User: The target is the cell division protein FtsN from Enterobacteriaceae: MEEAPKTTAEKKDDRSWMIQCGSFKGAEQAETVRAQLAFEGFASHITTNNGWNRVVIGPLKGKESANEMITRLKMAGHANCIRLAARG

The starting antibody Fv, numbered sequentially along each chain, is: VH: EVQLVQSGAEVKKPGESLKISCKGSGYTFTKYLIGWVRQMPGKGLEWMGIISIELGETRYSPSFQGQVTISADKSITTAYLQWSSLKASDTAMYYCARESEYVDLPFEHWGQGTLVTVSS VL: DIVMTQTPLSSPVTLGQPASISCRSSQSLLNLNGIASLYWLQQRPGQPPRLLIYEASNRFSGVPDRFSGSGAGTDFTLKISRVEAEDVGVYYCMQALGKNYTFGGGTKVEIK

Predicted structure:
Amino acid sequence: MEEAPKTTAEKKDDRSWMIQCGSFKGAEQAETVRAQLAFEGFASHITTNNGWNRVVIGPLKGKESANEMITRLKMAGHANCIRLAARG
Amino acid sequence: EVQLVQSGAEVKKPGESLKISCKGSGYTFTKYLIGWVRQMPGKGLEWMGIISIELGETRYSPSFQGQVTISADKSITTAYLQWSSLKASDTAMYYCARESEYVDLPFEHWGQGTLVTVSS
Amino acid sequence: DIVMTQTPLSSPVTLGQPASISCRSSQSLLNLNGIASLYWLQQRPGQPPRLLIYEASNRFSGVPDRFSGSGAGTDFTLKISRVEAEDVGVYYCMQALGKNYTFGGGTKVEIK
């Protein structure tokens, strides 16, 4: 679940974004997805937190870069990826 | 007003080429994807593939990979579906539909359809 | 590909009575945001399809409130609370979670 504080002033969008392309209890399931992404030209890594293995692309600078990555992933057949803004 | 206007009905013979069009208006064309859907006479809907207008990249259903070409021309806000050699089994209604890139809202607007009839 | 199975094939209904259409997927349609990637389309006779319900339960713009969607995981339902003459047509479920989008086989709603 993304948590981002609400700001009272607009700043240029230089926030970091991550793309999560799966969250799995089994490390082998996560590795399968990471390998498939790598075969298709998407560099990703696996992070583990509280027993969940997440396949993550990023960081990406700015919302436009994250949106473009989501579209690239959709076009490659990975429509089940979500954008996450980094916590400050 | 968002509109997708498709080219008119076609009557063709097997072996002929064909390119049908889908012109978008009333929105920023490059910010949406265009998908193509086939409906054979009396049958249901079949997803053929999709194009990212901004990226110029396509994805095809395995059933249609190598059978058709999906393309677009940004300068006239038009997407295309093309056959190099039509078969009688290509007789169908063909729809274009747009998909929002930003929200997961596939096929929220549809063209009116293009009837393609292929017979000897 | 994710297989989508609709029942019934045909649903003749009396005007003003409810209709209920079932859609079952071969695998869960839940995405990473906890939202079902399941959509309902209506195709009136001689017309292109139009979107009715998105993400299993949300009515698209301009869709009357007599249409409702429900379900989760692999089992989904479209209900029309009181069928009107303009509701005649074929209804399709569609999934947009997988690598390729797939449709159910359609359910024809007609007035008996």
């Amino acid at each position: 679940m993304e948590e981002a504080p609400k700001t009272t002033a607009e700043k240029k969008d230089d926030r970091s974004w991550m793309i999560q392309c799966g969250s799995f209890k089994g490390a082998e399931q996560a590795e399968t997805v990471r390998a498939q992404l790598a075969f298709e030209g998407f560099a990703s890594h696996i992070t583990t937190n509280n027993g969940w293995n997440r396949v993550v692309i990023g960081p990406l600078k700015g919302k436009e870069s994250a949106n473009e990555m989501i579209t690239r992933l959709k076009m490659a057949g990975h429509a089940n990826c979500i954008r996450l803004a980094a916590r400050g | 007003e968002v509109q997708l206007v498709q080219s008119g009905a076609e009557v063709k013979k097997p072996g002929e080429s064909l390119k049908i069009s889908c012109k978008g208006s009333g929105y920023t064309f490059t910010k949406y994807l265009i998908g193509w859907v086939r409906q054979m006479p009396g049958k249901g809907l079949e997803w053929m593939g999709i194009i990212s207008i901004e990226l110029g990249e396509t994805r095809y259903s395995p059933s249609f990979q190598g059978q058709v070409t999906i393309s677009a021309d940004k300068s006239i806000t038009t997407a295309y579906l093309q056959w190099s050699s039509l078969k009688a089994s290509d007789t169908a209604m063909y729809y274009c539909a747009r998909e929002s890139e930003y929200v997961d809202l596939p096929f929220e607007h549809w063209g009116q359809g293009t009837l393609v009839t292929v017979s000897s | 590909d994710i297989v989508m199975t609709q029942t019934p094939l045909s649903s003749p209904v009396t005007l003003g009575q409810p209709a209920s259409i079932s859609c079952r997927s071969s695998q869960s349609l839940l995405n990473l945001n906890g939202i079902a990637s399941l959509y309902w389309l209506q195709q009136r006779p001689g017309q292109p399809p139009r979107l009715l319900i998105y993400e299993a339960s949300n009515r698209f713009s301009g869709v009357p409130d007599r249409f409702s969607g429900s379900g989760a995981g692999t089992d989904f339902t479209l209900k029309i609370s009181r069928v009107e003459a303009e509701d005649v047509g074929v209804y399709y479920c569609m999934q947009a979670l997988g690598k390729n989008y797939t449709f159910g086989g359609g359910t024809k709603v007609e007035i008996k």

All structures and binding effects here are computed predictions, not measurements.

Would heavy-chain p.Arg59Asn leave the Fv binding FtsN any differently?

Model: Yes, more weakly, by prediction. Heavy-chain Arg59 rests against target Met75 and Gly77, which the shorter asparagine may not reach. The design cannot be placed reliably on FtsN, so the starting Fv remains the parent sequence.

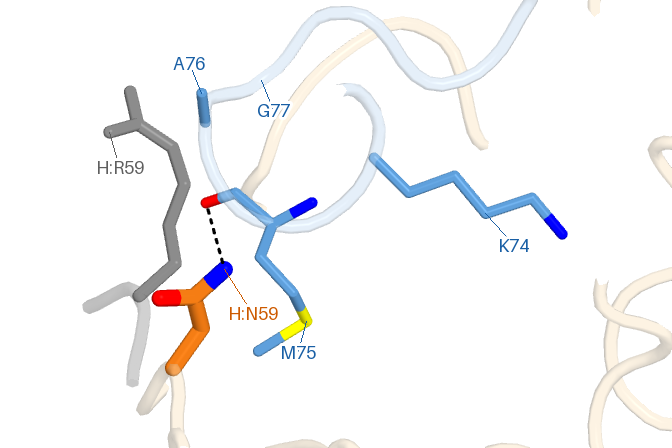
Heavy-chain p.Arg59Asn, with the old side chain gray, the new one orange, and target Lys74, Met75, Ala76 and Gly77 blue. These views use one predicted model apiece and draw its polar contacts as dashes; the text follows the consensus of the predictions, so the two can differ.

User: Suppose heavy-chain p.Leu33Ile + p.Ile51Asn + p.Glu99Arg + p.Asp104Ser were present. Would this become a poorer binder?

Model: Yes, a poorer one is predicted. Heavy-chain Glu99 forms a salt bridge with target Lys74, while the other three residues only graze FtsN. Arginine could repel that lysine, but the new geometry is uncertain and no mutation is isolated.

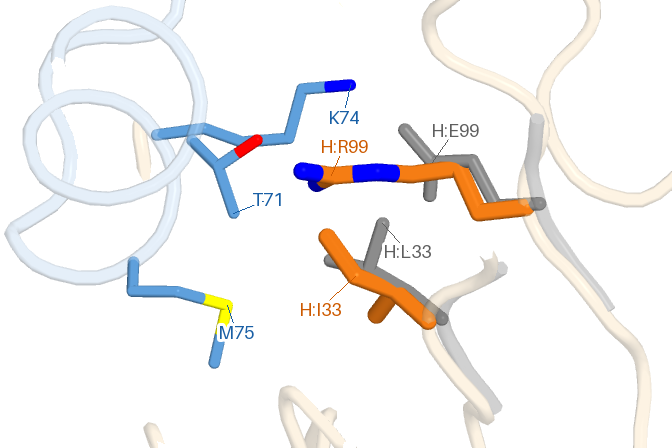
Heavy-chain p.Leu33Ile + p.Glu99Arg, overlaid on the parent's pose, with target Thr71, Lys74 and Met75.

User: If heavy-chain p.Leu33Trp went in, would the complex be more or less stable?

Model: Less stable, as modelled. Heavy-chain Leu33 lightly touches target Lys74 and Met75. Tryptophan may be too bulky there, though no dependable structure confirms it.

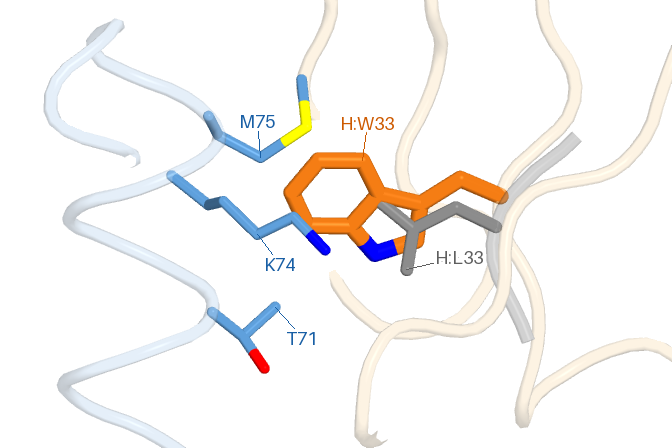
Heavy-chain p.Leu33Trp with target Thr71, Lys74 and Met75.

User: Would heavy-chain p.Leu55Lys + p.Arg59Val + p.Glu101His with light-chain p.Ala96Trp change binding?

Model: Yes, predicted binding weakens. In the parent sequence, heavy-chain Leu55 lies against target Glu68, Thr71 and Arg72, and heavy-chain Glu101 hydrogen-bonds to that threonine. Disturbing these and the heavy-chain Arg59 contacts could explain the loss, but the new contacts are unresolved.

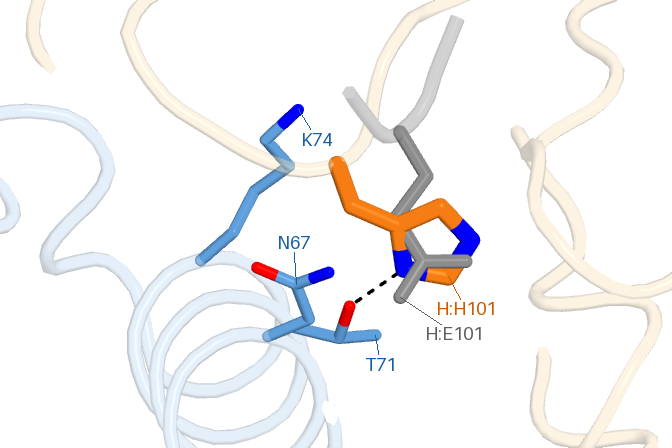
Heavy-chain p.Glu101His with target Asn67, Thr71 and Lys74.

User: Suppose heavy-chain p.Tyr102Glu were present. Would the Fv be a poorer binder?

Model: No, a better one by prediction, and this becomes the parent sequence. Both residues only brush target Asn67 and Arg83. However, target Arg83 gains a backbone hydrogen bond from heavy-chain Glu101 and a salt bridge with heavy-chain Asp104, suggesting that a more acidic loop settles better against it.

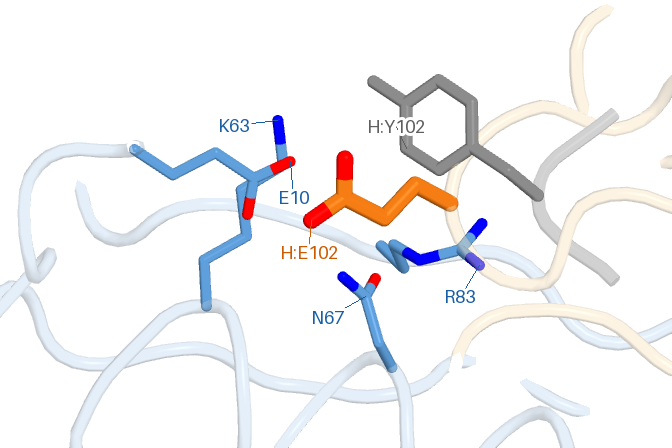
Heavy-chain p.Tyr102Glu with target Lys63, Asn67 and Arg83.

User: With heavy-chain p.Glu57Val, would the complex be more or less stable?

Model: About equally stable in the model, so the parent sequence stays. Valine sits against target Met75, which glutamate hardly reaches, but the added hydrophobic contact brings no evident benefit.

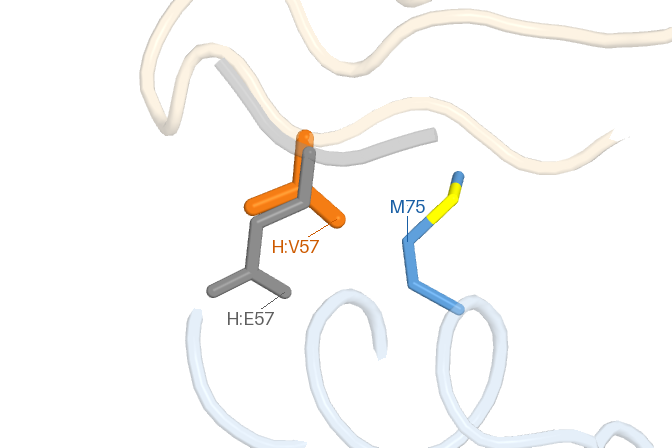
Heavy-chain p.Glu57Val with target Met75.

User: Would heavy-chain p.Leu33Asp + p.Ile50Val + p.Glu101Lys with light-chain p.Leu97Ile alter binding?

Model: Yes, it is predicted to be far weaker. Heavy-chain Leu33 and Ile50 contact target Thr71 and Met75 respectively, heavy-chain Glu101 bonds to target Thr71 and Arg83, and light-chain Leu97 meets target Asn80. Charging a hydrophobic contact and reversing a loop charge are plausible causes, though no reliable arrangement emerges.

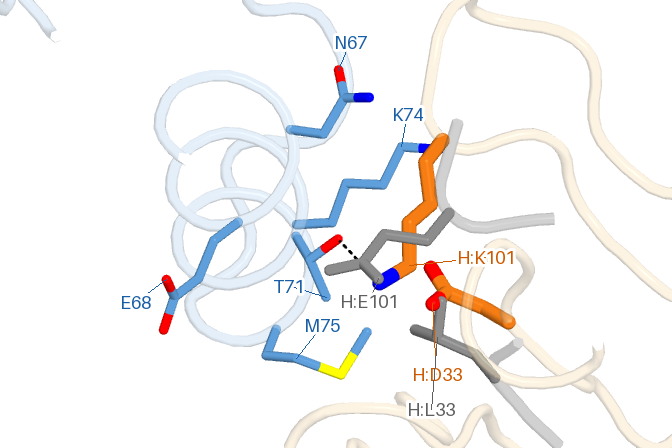
Heavy-chain p.Leu33Asp + p.Glu101Lys with target Asn67, Glu68, Thr71, Lys74 and Met75.

User: Suppose the design carried heavy-chain p.Arg59Tyr. Would it bind more poorly?

Model: Yes, poorer binding is expected, with no trustworthy placement. Like asparagine, tyrosine fails to substitute for arginine beside target Met75 and Gly77, so length, flexibility or charge may matter.

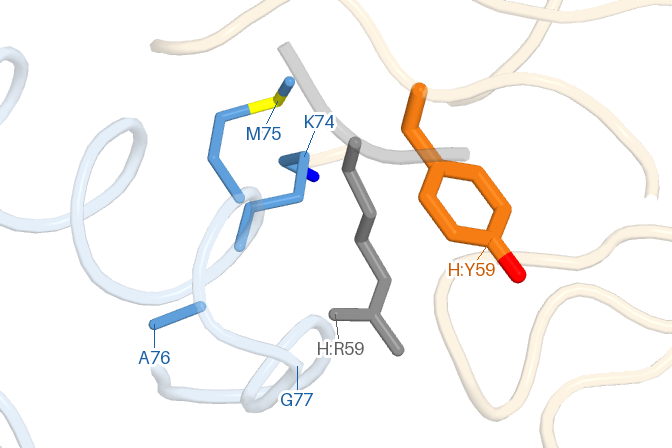
Heavy-chain p.Arg59Tyr with target Lys74, Met75, Ala76 and Gly77.

User: If heavy-chain p.Ile50Glu went in, would stability rise or fall?

Model: Predicted stability falls. Heavy-chain Ile50 makes a hydrophobic contact with target Met75. The glutamate's position is uncertain, but burying a charge there would probably be costly.

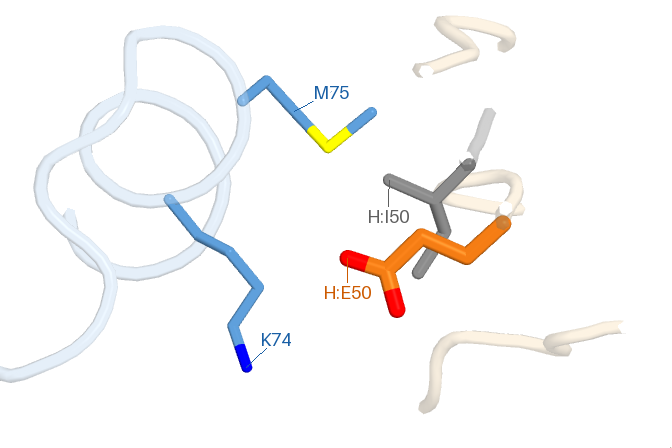
Heavy-chain p.Ile50Glu with target Lys74 and Met75.

User: Would heavy-chain p.Leu33Ile alone make the Fv bind differently?

Model: No, essentially no differently by prediction, and it is not kept. Leucine contacts target Thr71, and isoleucine reaches target Met75 too. A similarly sized hydrophobe appears acceptable where tryptophan does not.

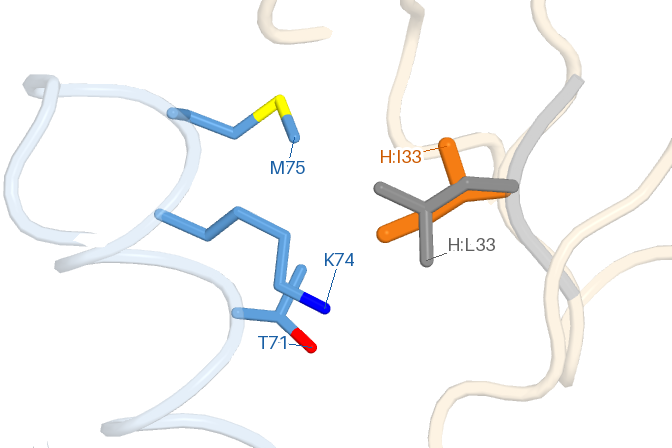
Heavy-chain p.Leu33Ile with target Thr71, Lys74 and Met75.

User: Suppose heavy-chain p.Ser52Ile + p.Glu99Arg and light-chain p.Leu97Phe + p.Tyr101Phe were present. Would this be a poorer binder?

Model: Yes, a far poorer one in the prediction, which yields no credible binding mode. Heavy-chain Glu99, the partner of target Lys74, again has its charge reversed. Enlarging heavy-chain Ser52 and light-chain Leu97 might also crowd target Met75 and Asn80, but these effects cannot be separated.

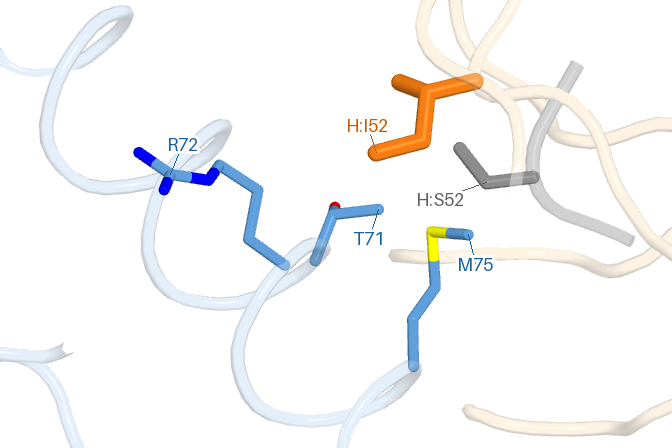
Heavy-chain p.Ser52Ile with target Thr71, Arg72 and Met75.

User: Would heavy-chain p.Asp104Asn make the complex more or less stable?

Model: More stable, as computed, and this becomes the parent sequence. Aspartate's salt bridge with target Arg83 gives way to asparagine lying against target Asn80, and the Fv shifts. Heavy-chain Glu102 now pairs with target Arg83, while heavy-chain Arg59 and Ser100 gain backbone-mediated hydrogen bonds with target Lys74. These gains seem to outweigh contacts lost by heavy-chain Glu101 and light-chain Leu32.

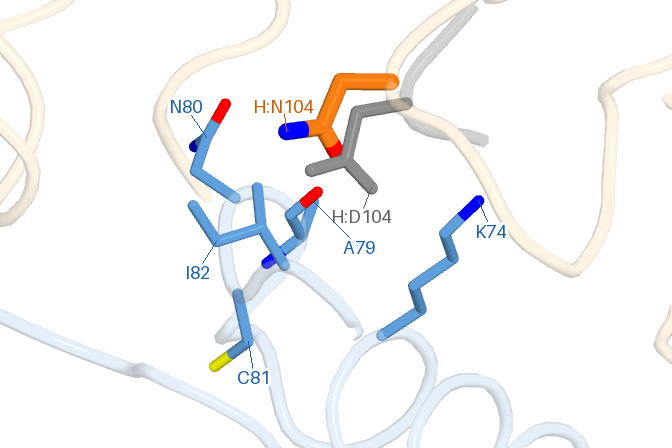
Heavy-chain p.Asp104Asn, with the old binder overlaid on the new pose, beside target Lys74, Ala79 and Asn80.

User: Would heavy-chain p.Lys31Ile affect binding?

Model: No, predicted binding is essentially unchanged, so the parent sequence stands. Neither residue touches FtsN consistently. Elsewhere, heavy-chain Leu55 loses contact with target Glu68, and heavy-chain Val103 loses a backbone hydrogen bond to target Lys74.

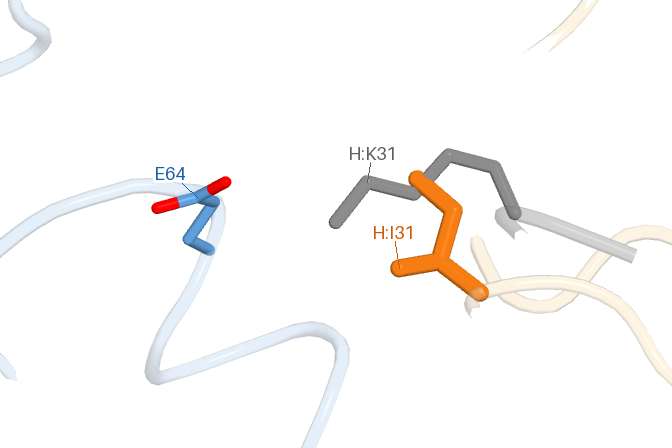
Heavy-chain p.Lys31Ile with target Glu64.

User: Suppose light-chain p.Leu97Thr were present. Would binding suffer?

Model: No, it is modelled as about as good as before, and the mutation is left out. Leucine's backbone hydrogen bond to target Asn80 fades to a glancing contact, so that bond appears dispensable.

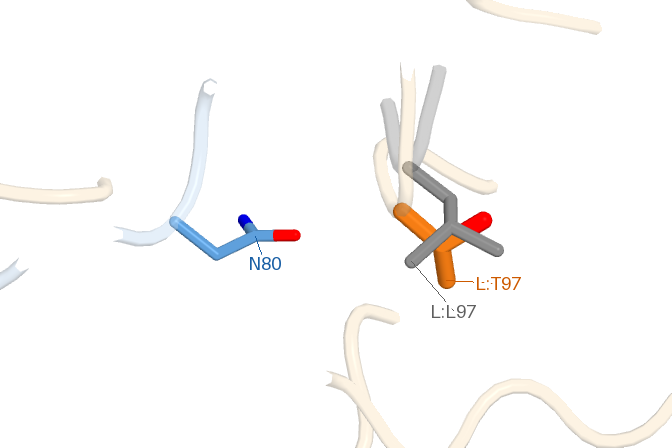
Light-chain p.Leu97Thr with target Asn80.

User: If heavy-chain p.Glu102Thr and light-chain p.Leu32Thr + p.Leu97Asn + p.Gly98Gln went in, how would stability change?

Model: The complex is predicted to be less stable. Heavy-chain Glu102's salt bridges with target Lys63 and Arg83 disappear, a plausible cause, though not an isolated one. Light-chain Thr32 keeps target Ser23 and Phe24, loses Val33 and bonds to the backbone of target Cys21. Light-chain Asn97 only skims target Asn80, and light-chain Gln98 makes no lasting contact.

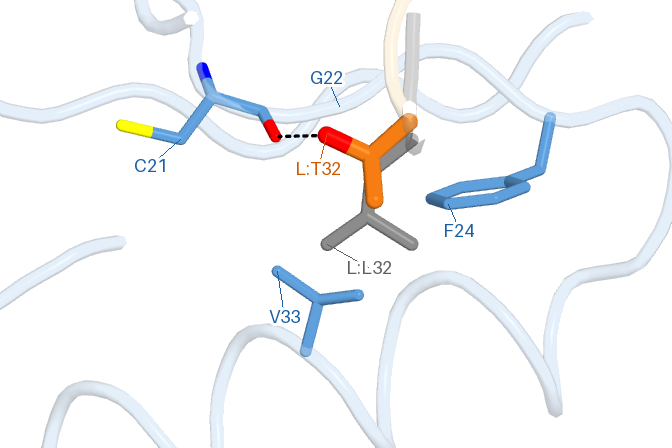
Light-chain p.Leu32Thr with target Cys21, Gly22, Phe24 and Val33.

User: Would light-chain p.Ala96Tyr leave the Fv binding any differently?

Model: Yes, more strongly by prediction, making this the parent sequence. Alanine scarcely reaches target Ala79 and Asn80, whereas tyrosine presses against the former and makes a backbone hydrogen bond with the latter. The ring probably fills spare room, although heavy-chain Leu55 loses contact with target Glu68.

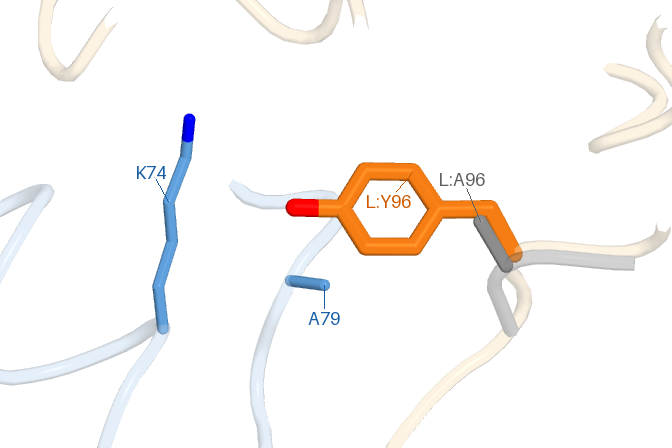
Light-chain p.Ala96Tyr with target Lys74 and Ala79.

User: Suppose heavy-chain p.Lys31Ile + p.Glu54Leu + p.Leu105Gly and light-chain p.Gly98Leu were present. Would this become a poorer binder?

Model: No, a better one is predicted, and all four enter the parent sequence. Heavy-chain Glu54 sits near the like-charged target Glu68, whereas leucine nestles against target Glu68, Thr71 and Arg72, plausibly relieving repulsion. Heavy-chain Ile31 now meets target Glu64 and Glu68, with a backbone hydrogen bond to target Thr71. The other two new residues make only marginal contact.

Heavy-chain Thr28, Tyr32 and Leu33 also gain contacts along this helix, while heavy-chain Ile50, Leu55 and Arg59 lose some. No single mutation can take the credit, and heavy-chain p.Lys31Ile alone is neutral in an earlier parent sequence.

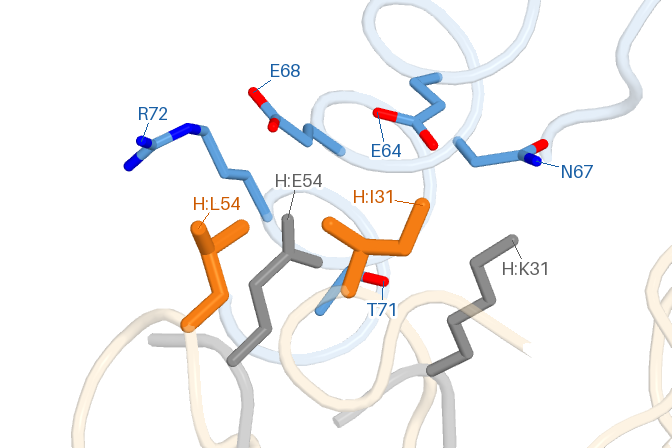
Heavy-chain p.Lys31Ile + p.Glu54Leu with target Glu64, Asn67, Glu68, Thr71 and Arg72.

User: With heavy-chain p.Tyr32Lys, would the complex be more or less stable?

Model: About equally stable, as modelled, so it is not adopted. Tyrosine's hydrogen bond to target Asn67 is lost, and lysine approaches the like-charged target Lys74. Other contacts come and go, without clearly explaining the tolerance.

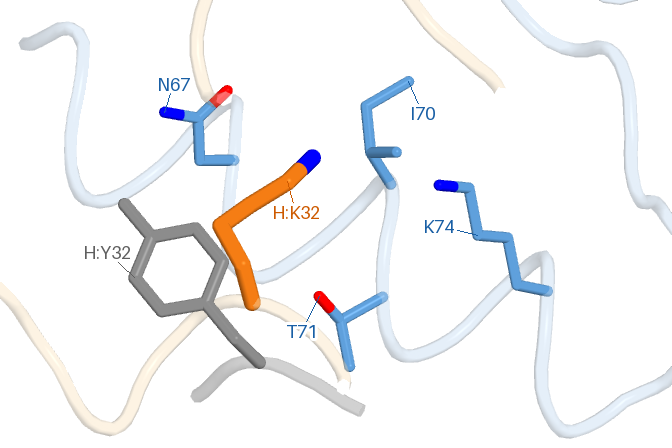
Heavy-chain p.Tyr32Lys with target Asn67, Ile70, Thr71 and Lys74.

User: Which design is best overall?

Model: It combines heavy-chain p.Lys31Ile + p.Glu54Leu + p.Tyr102Glu + p.Asp104Asn + p.Leu105Gly with light-chain p.Ala96Tyr + p.Gly98Leu. It is predicted to bind far better than the starting Fv, with a confidently modelled interface.

Its sequence is: VH: EVQLVQSGAEVKKPGESLKISCKGSGYTFTIYLIGWVRQMPGKGLEWMGIISILLGETRYSPSFQGQVTISADKSITTAYLQWSSLKASDTAMYYCARESEEVNGPFEHWGQGTLVTVSS VL: DIVMTQTPLSSPVTLGQPASISCRSSQSLLNLNGIASLYWLQQRPGQPPRLLIYEASNRFSGVPDRFSGSGAGTDFTLKISRVEAEDVGVYYCMQYLLKNYTFGGGTKVEIK

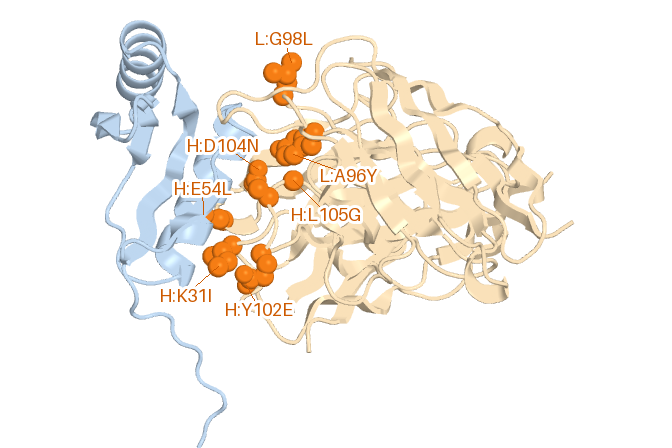
The whole final complex, with FtsN pale blue, the Fv pale orange and side chains that differ from the start as orange spheres.

User: What does this target want from a binder?

Model: Along the target helix from Glu64 to Met75, the predictions favor medium-sized hydrophobic side chains at heavy-chain 31, 33, 54 and 55. They also favor heavy-chain Arg59 by the backbone of target Met75, and glutamates at heavy-chain 99 and 102 to pair with target Lys74 and Arg83.

Around target Ala79 and Asn80, they prefer a neutral amide at heavy-chain 104 and tyrosine at light-chain 96, while light-chain Leu32 and Asn33 hold the target strand from Gln20 to Phe24.

They disfavor tryptophan at heavy-chain 33, glutamate at heavy-chain 50, and asparagine or tyrosine at heavy-chain 59. Less certainly, since the evidence comes from combined mutations, they argue against an acid at heavy-chain 54 and positive charges at heavy-chain 99 and 101.